# Substitutions in a minibinder against a Rieske domain-containing protein

The starting design was a helical, 83-residue minibinder set against a Rieske domain-containing protein from Actinomycetota.

Target sequence: MSGVVVGRVDEIPVGEGRTFTVDGEQVAVYRMRDGSLRALGAVCPHLGGPLADGLTDDDAVVCPLHGRTYDLATGAELTGSGPGVCTHPVGAEPDGSIHISACRARTKP

Starting binder sequence: PSPKIERKVEEIIAKQKRNFIEQNPGASEKDVEPQEKALRRVMRIMARELSEEDFDELLELLKPARNPAEMIKTFKAFRRLKQ

Structure prediction before any mutation:
């Protein structure tokens, strides 16, 4: 399945995330300080926290509800043995458009 | 960081741990430990992105936060003002 265009990179402040809908799924896209993008399922598996609103460093996002932490590259949950989140292939076109593809297989801790 | 700033950080972490327990009756030490780890990661991110003076100012704004979501929202707003 090819990706879909969902928005523009400049909608996302550097170091933050935004939620986009892809085929009925909510996907969080994070704009990293090095210019790369990361994309995870937007709904934290623990009680439904909004991962796009989480705090990121270079490697991980911290869910704002209960502090579950997810690896931005793999989707793995980093603070316990809980389930991870889907990762999505994501990129930007030269014109600043964001494309997102379907979920990759989840990585378990 | 100065002893003053370290005290403020520890007070906020302690408050957030108490809030977590109040909001999650039956929470065990096993539940609190991951929360504390996450809070400390959040504090490291905030401290890394700001000067010591700005971080000290932010810590005052974080005192009324009831949960990590409010802390993160406050930080993001504060960071945008400092750009």
């Amino acid at each position: 399945m090819s990706g879909v265009v969902v928005g523009r990179v400049d909608e996302i402040p550097v170091g933050e995330g935004r939620t986009f809908t892809v085929d009925g799924e909510q996907v969080a896209v994070y704009r990293m300080r090095d210019g790369s993008l990361r994309a995870l399922g937007a709904v934290c598996p623990h009680l439904g926290g909004p991962l796009a609103d989480g705090l990121t460093d270079d490697d991980a996002v911290v869910c704002p509800l209960h502090g579950r932490t997810y690896d931005l590259a793999t989707g793995a949950e980093l603070t316990g043995s809980g389930p991870g989140v889907c990762t999505h292939p994501v990129g930007a076109e030269p014109d600043g458009s964001i494309h997102i593809s379907a979920c990759r297989a989840r990585t378990k801790p | 960081p100065s002893p003053k700033i370290e005290r403020k950080v520890e007070e906020i972490i302690a408050k957030q741990k108490r809030n977590f327990i109040e909001q999650n009756p039956g929470a065990s030490e096993k539940d609190v430990e991951p929360q504390e780890k996450a809070l400390r990661r959040v504090m490291r991110i905030m401290a890394r992105e700001l000067s010591e003076e700005d971080f000290d100012e932010l810590l005052e704004l974080l005192k009324p936060a009831r949960n990590p979501a409010e802390m993160i929202k406050t930080f993001k707003a504060f960071r945008r003002l400092k750009q």

All structures and binding effects described here were computed, and none was measured.

The binder sat on the target through helices 2 and 4. Its Val42, Ile45, Ile72 and Phe75 gathered around target Leu55. Salt bridges linked binder Arg41 to target Asp57, binder Glu49 to target Arg33, and binder Arg79 and Arg80 to target Glu16. Below, residues belong to the binder unless assigned to the target.

## Round 1: I45K

Ile45, in helix 2, lay against target Leu55 and Asp57. With I45K, predicted binding dropped, and the starting design was retained. The variant could not be placed reliably on the target, but a charged side chain plausibly suited the nonpolar patch at target Leu55 poorly.

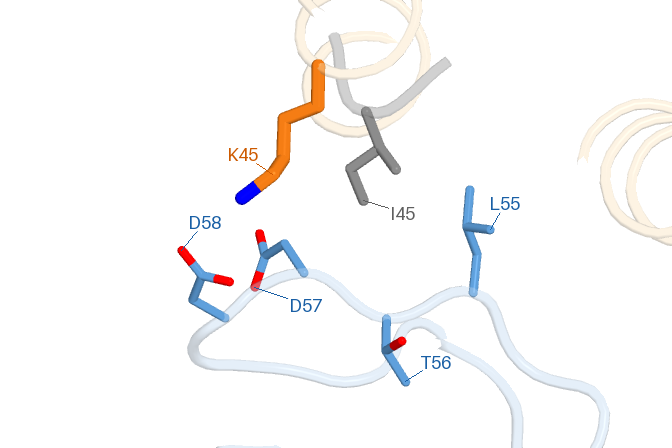
I45K overlaid on the earlier pose, with the old side chain gray, the new one orange, and target Leu55, Thr56, Asp57 and Asp58 blue. Dashes in these pictures mark polar contacts in a single prediction; the discussion ignores those that don't recur across predictions.

## Round 2: P68M

Pro68, in helix 4, only grazed target Pro64. The P68M variant was predicted to bind far more strongly than the best design so far and was carried forward. Met68 rested on target Gly67, and Met46 gained contact with target Leu55. The longer, flexible side chain probably covered surface that proline could not reach.

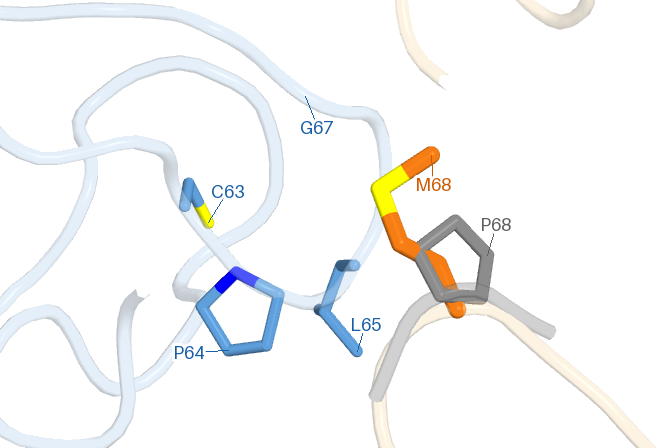
P68M with target Cys63, Pro64, Leu65 and Gly67.

## Round 3: A69V

Ala69, in helix 4, touched target Pro64, and their backbones shared a hydrogen bond. Compared with the best design so far, A69V produced looser modelled binding. Valine kept both interactions and added target Leu65, so the contacts did not explain the loss. Its β-branched shape may have suited the helix poorly.

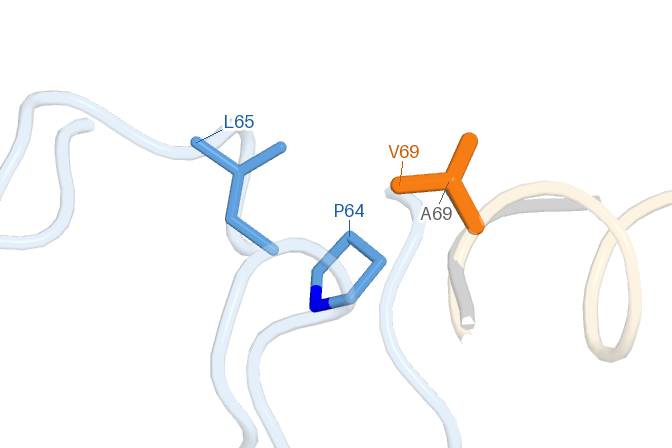
A69V with target Pro64 and Leu65.

## Round 4: M68Q

Met68 lay over target Gly67. Given M68Q, computed binding fell, and methionine stayed. Glutamine instead hydrogen-bonded to the backbone of target Cys63, which apparently did not repay the lost nonpolar packing.

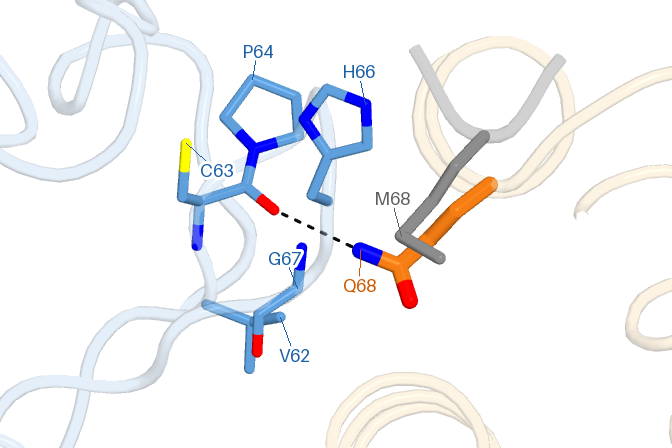
M68Q with target Cys63, Gly67 and their neighbors.

## Round 5: V42A

Val42, in helix 2, packed against target Leu55 and Val62. The V42A variant was expected to bind less strongly than the best design so far. Alanine only brushed target Leu55, probably leaving a gap in the hydrophobic cluster that contacts gained elsewhere could not offset.

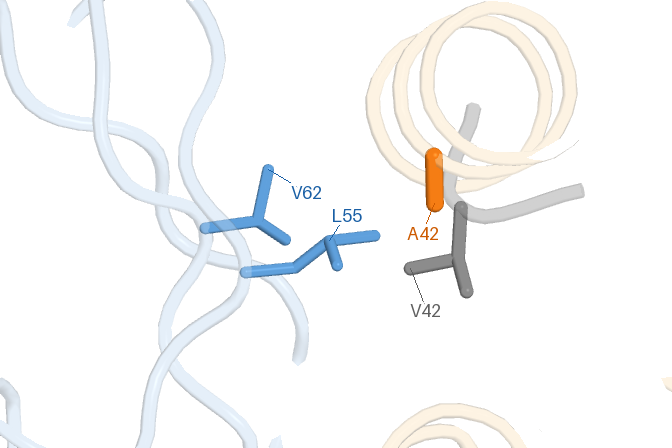
V42A with target Leu55 and Val62.

## Round 6: A69F

Ala69 held target Pro64 through packing and a backbone hydrogen bond. A69F produced roughly equivalent predicted binding and was not adopted. Phenylalanine preserved both interactions and reached target Pro50, Asp53 and Leu65, suggesting that this extra surface offered little net benefit.

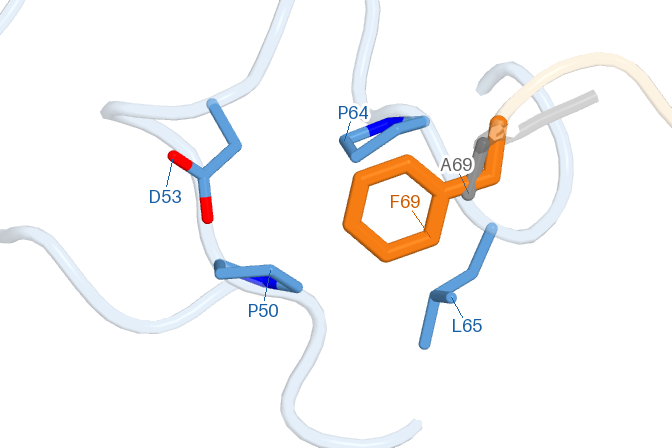
A69F with target Pro50, Asp53, Pro64 and Leu65.

## Round 7: A38G

Ala38, in helix 2, sat against target Gly67. With A38G, predicted binding rose sharply, and the substitution joined P68M in the best design so far. Gly38 merely skimmed the target, but Asp31 gained a salt bridge to target Arg68, and Pro34 met target Arg68 and Thr79. Removing the methyl group probably let the helix settle closer, outweighing glycine's usual cost to helix stability.

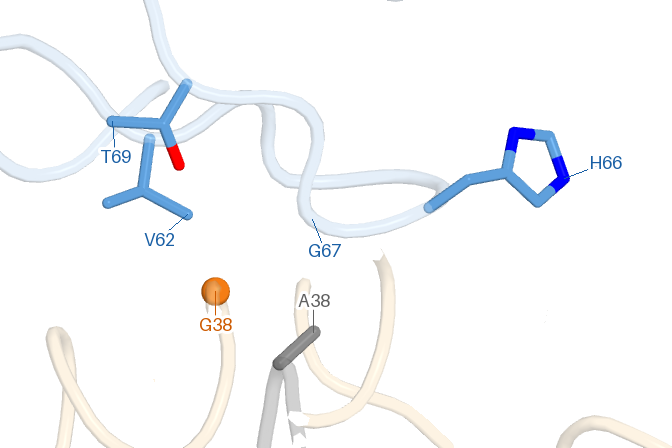
A38G with target Val62, His66, Gly67 and Thr69.

## Round 8: A69M

Ala69 still rested on target Pro64. The A69M variant was modelled to bind about as strongly as the best design so far, so alanine remained. Methionine kept the backbone hydrogen bond and added target Pro50 and Leu65, while Asn24 lost a hydrogen bond to target His66. As with phenylalanine, bulk without β-branching seemed tolerated.

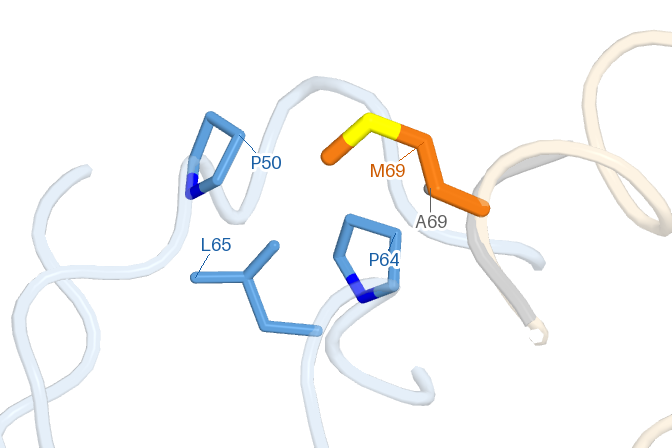
A69M with target Pro50, Pro64 and Leu65.

## Round 9: G38S

Gly38 lightly touched target Val62, Gly67, Thr69 and Thr79. G38S produced much looser computed binding than the best design so far. Serine hydrogen-bonded to the backbone of target Gly67, but Asn24 parted from target His66, and Asp31 and Pro34 from target Arg68. Even this small side chain appeared to wedge the helix away.

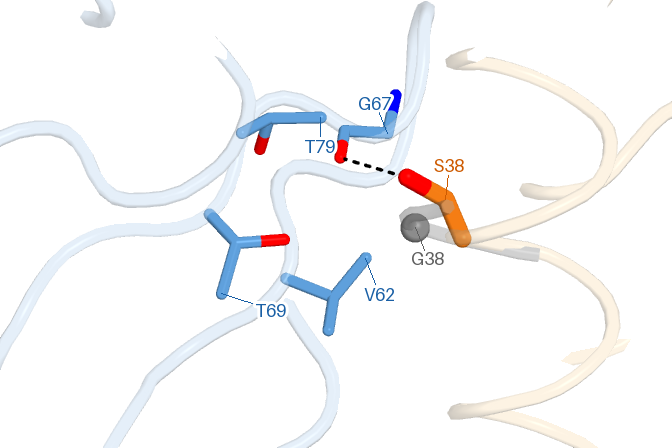
G38S with target Val62, Gly67, Thr69 and Thr79.

## Round 10: R41V

Arg41, in helix 2, formed a salt bridge with target Asp57 and leaned on target Val62. Given R41V, predicted binding dropped steeply. Valine kept only the packing, and the links from Asn24 and Asp31 to target His66 and Arg68 also disappeared. The charge pair may have helped to position the whole helix.

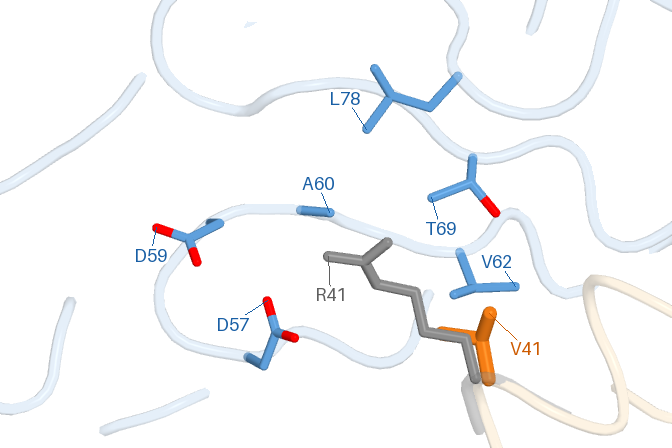
R41V with target Asp57, Val62 and their neighbors.

## Round 11: K30Y

Lys30, in helix 2, made marginal contact with target Arg68. The K30Y variant was predicted to bind about as well as the best design so far and was not kept. Tyr30 hydrogen-bonded to target Arg68 through its own backbone, so the side chain probably mattered little.

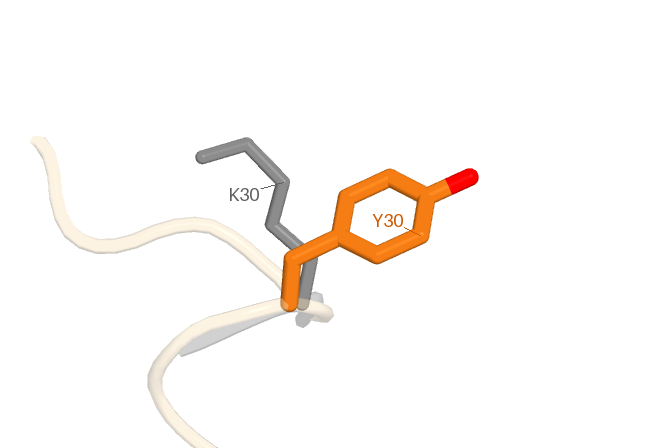
K30Y, with no target residue near enough to draw.

## Round 12: R41P

Arg41 spanned target Asp57 and Val62. Relative to the best design so far, R41P produced far looser modelled binding. Proline made no lasting target contact, Asn24 lost target His66, and Asp31 and Pro34 lost target Arg68. Besides removing the salt bridge, proline may have distorted the helix.

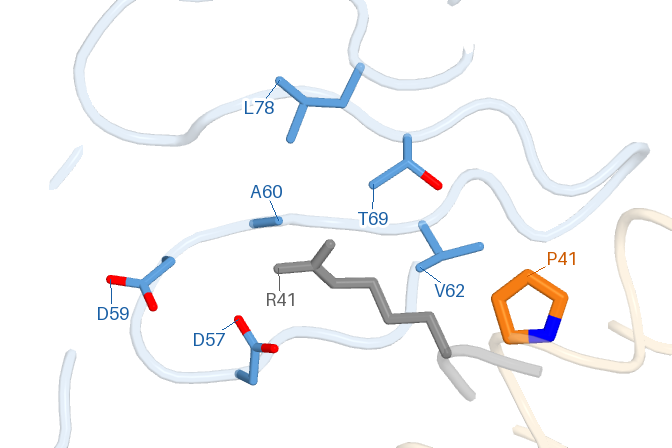
R41P with target Asp57, Val62 and their neighbors.

## Round 13: E33D

Glu33, in helix 2, had no persistent contact with the target. With E33D, computed binding stayed level, and glutamate was retained. Aspartate made none either, consistent with a position outside the interface.

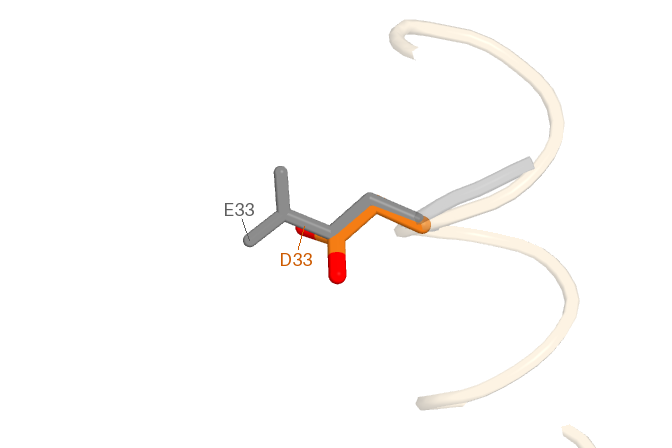
E33D, with no target residue near enough to draw.

## Round 14: V42I

Val42 nestled against target Leu55 and Val62. The V42I variant was expected to bind about as strongly as the best design so far, which remained unchanged. Isoleucine touched the same pair, and Ile72 picked up target Gly54. Valine was apparently already large enough to fill the site.

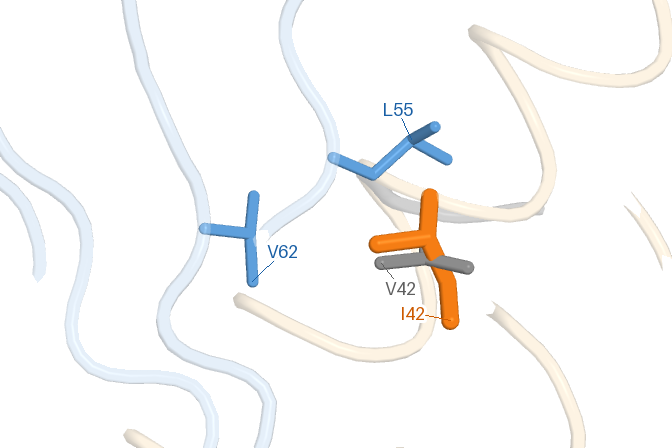
V42I with target Leu55 and Val62.

## Round 15: R41M

Arg41 paired with target Asp57 while lying against target Val62. R41M produced looser predicted binding than the best design so far. Methionine kept only the packing. Arg48 took up a salt bridge with target Asp57, but Pro34 and Gln35 lost target Thr79 and His66, respectively. The substitute bridge and methionine's compatibility with helices may explain why the loss was milder than with valine or proline.

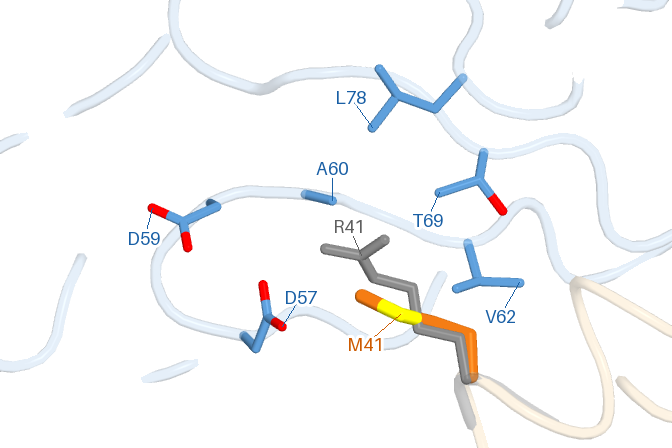
R41M with target Asp57, Val62 and their neighbors.

## Round 16: G38H

Gly38 skimmed the surface around target Gly67. Given G38H, modelled binding fell sharply. Like serine, histidine hydrogen-bonded to the backbone of target Gly67, while Phe20 and Asn24 lost target His66 and Asp31 lost target Arg68. Crowding again seemed the likely cause.

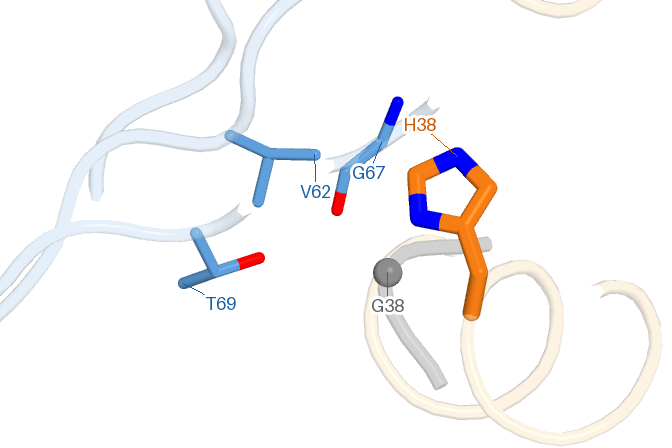
G38H with target Val62, Gly67 and Thr69.

## Round 17: K37L

Lys37, in helix 2, lay against target Thr79. The K37L variant was predicted to bind about as strongly as the best design so far and was not adopted. Leucine kept that contact, and Pro34 reached target Ser81. The positive charge therefore seemed dispensable.

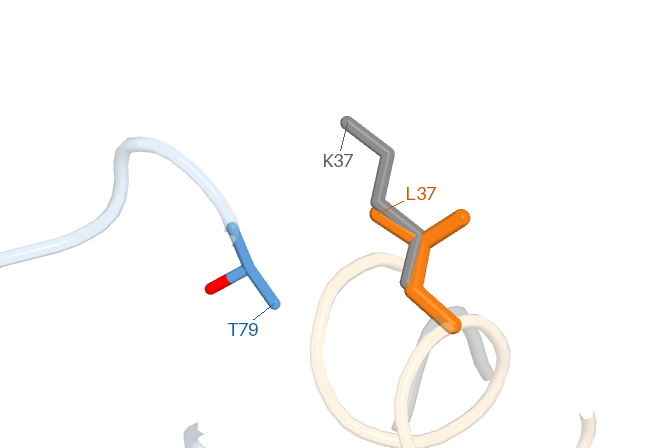
K37L with target Thr79.

## Round 18: I45Y

Ile45 contacted target Leu55 and Asp57. Compared with the best design so far, I45Y produced looser computed binding. Tyrosine touched the same residues and Ile72 gained target Gly54, but Met46 lost target Leu55. The bulky, partly polar side chain may have disturbed the hydrophobic cluster.

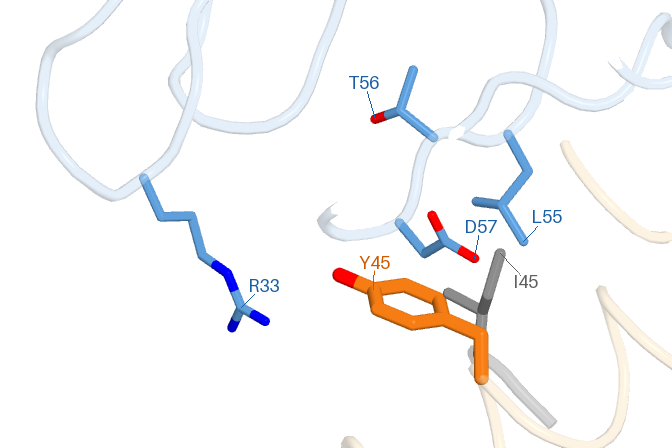
I45Y with target Arg33, Leu55, Thr56 and Asp57.

## The final design and the target's preferences

The best design overall carried A38G and P68M. It was predicted to bind far more strongly than the starting design, with a confidently modelled interface.

Final binder sequence: PSPKIERKVEEIIAKQKRNFIEQNPGASEKDVEPQEKGLRRVMRIMARELSEEDFDELLELLKPARNMAEMIKTFKAFRRLKQ

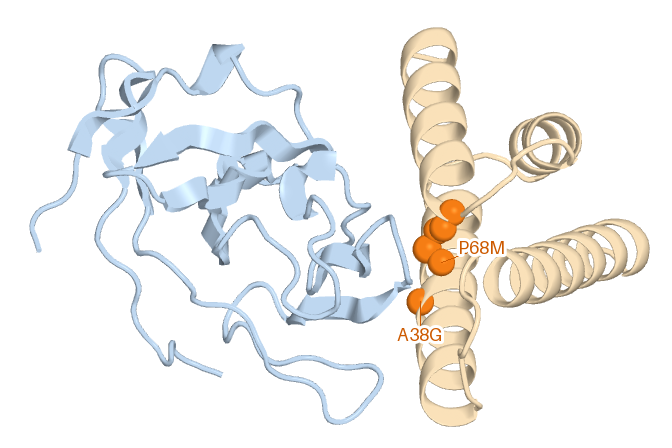
The final complex, with the target pale blue, the binder pale orange, and the A38G and P68M sites as orange spheres.

The predictions favored a hydrophobic cluster of Val42, Ile45, Met46, Ile72 and Phe75 around target Leu55, with valine or isoleucine at binder position 42 and isoleucine at 45. Near target Gly67, they favored methionine at 68 for nonpolar reach and glycine at 38, apparently for close approach. Arginine was preferred at 41, where it combined packing with a salt bridge to target Asp57. The bridges to target Glu16 and Arg33 persisted but were not tested.

The predictions disfavored every side chain tried at binder position 38, uncharged replacements at 41, alanine at 42, lysine or tyrosine at 45, proline or glutamine at 68, and valine at 69. Larger residues at 69 and the substitutions at 30, 33 and 37 made little difference. Overall, the models favored close fit and an intact charge pair at position 41 over added bulk or an isolated new hydrogen bond.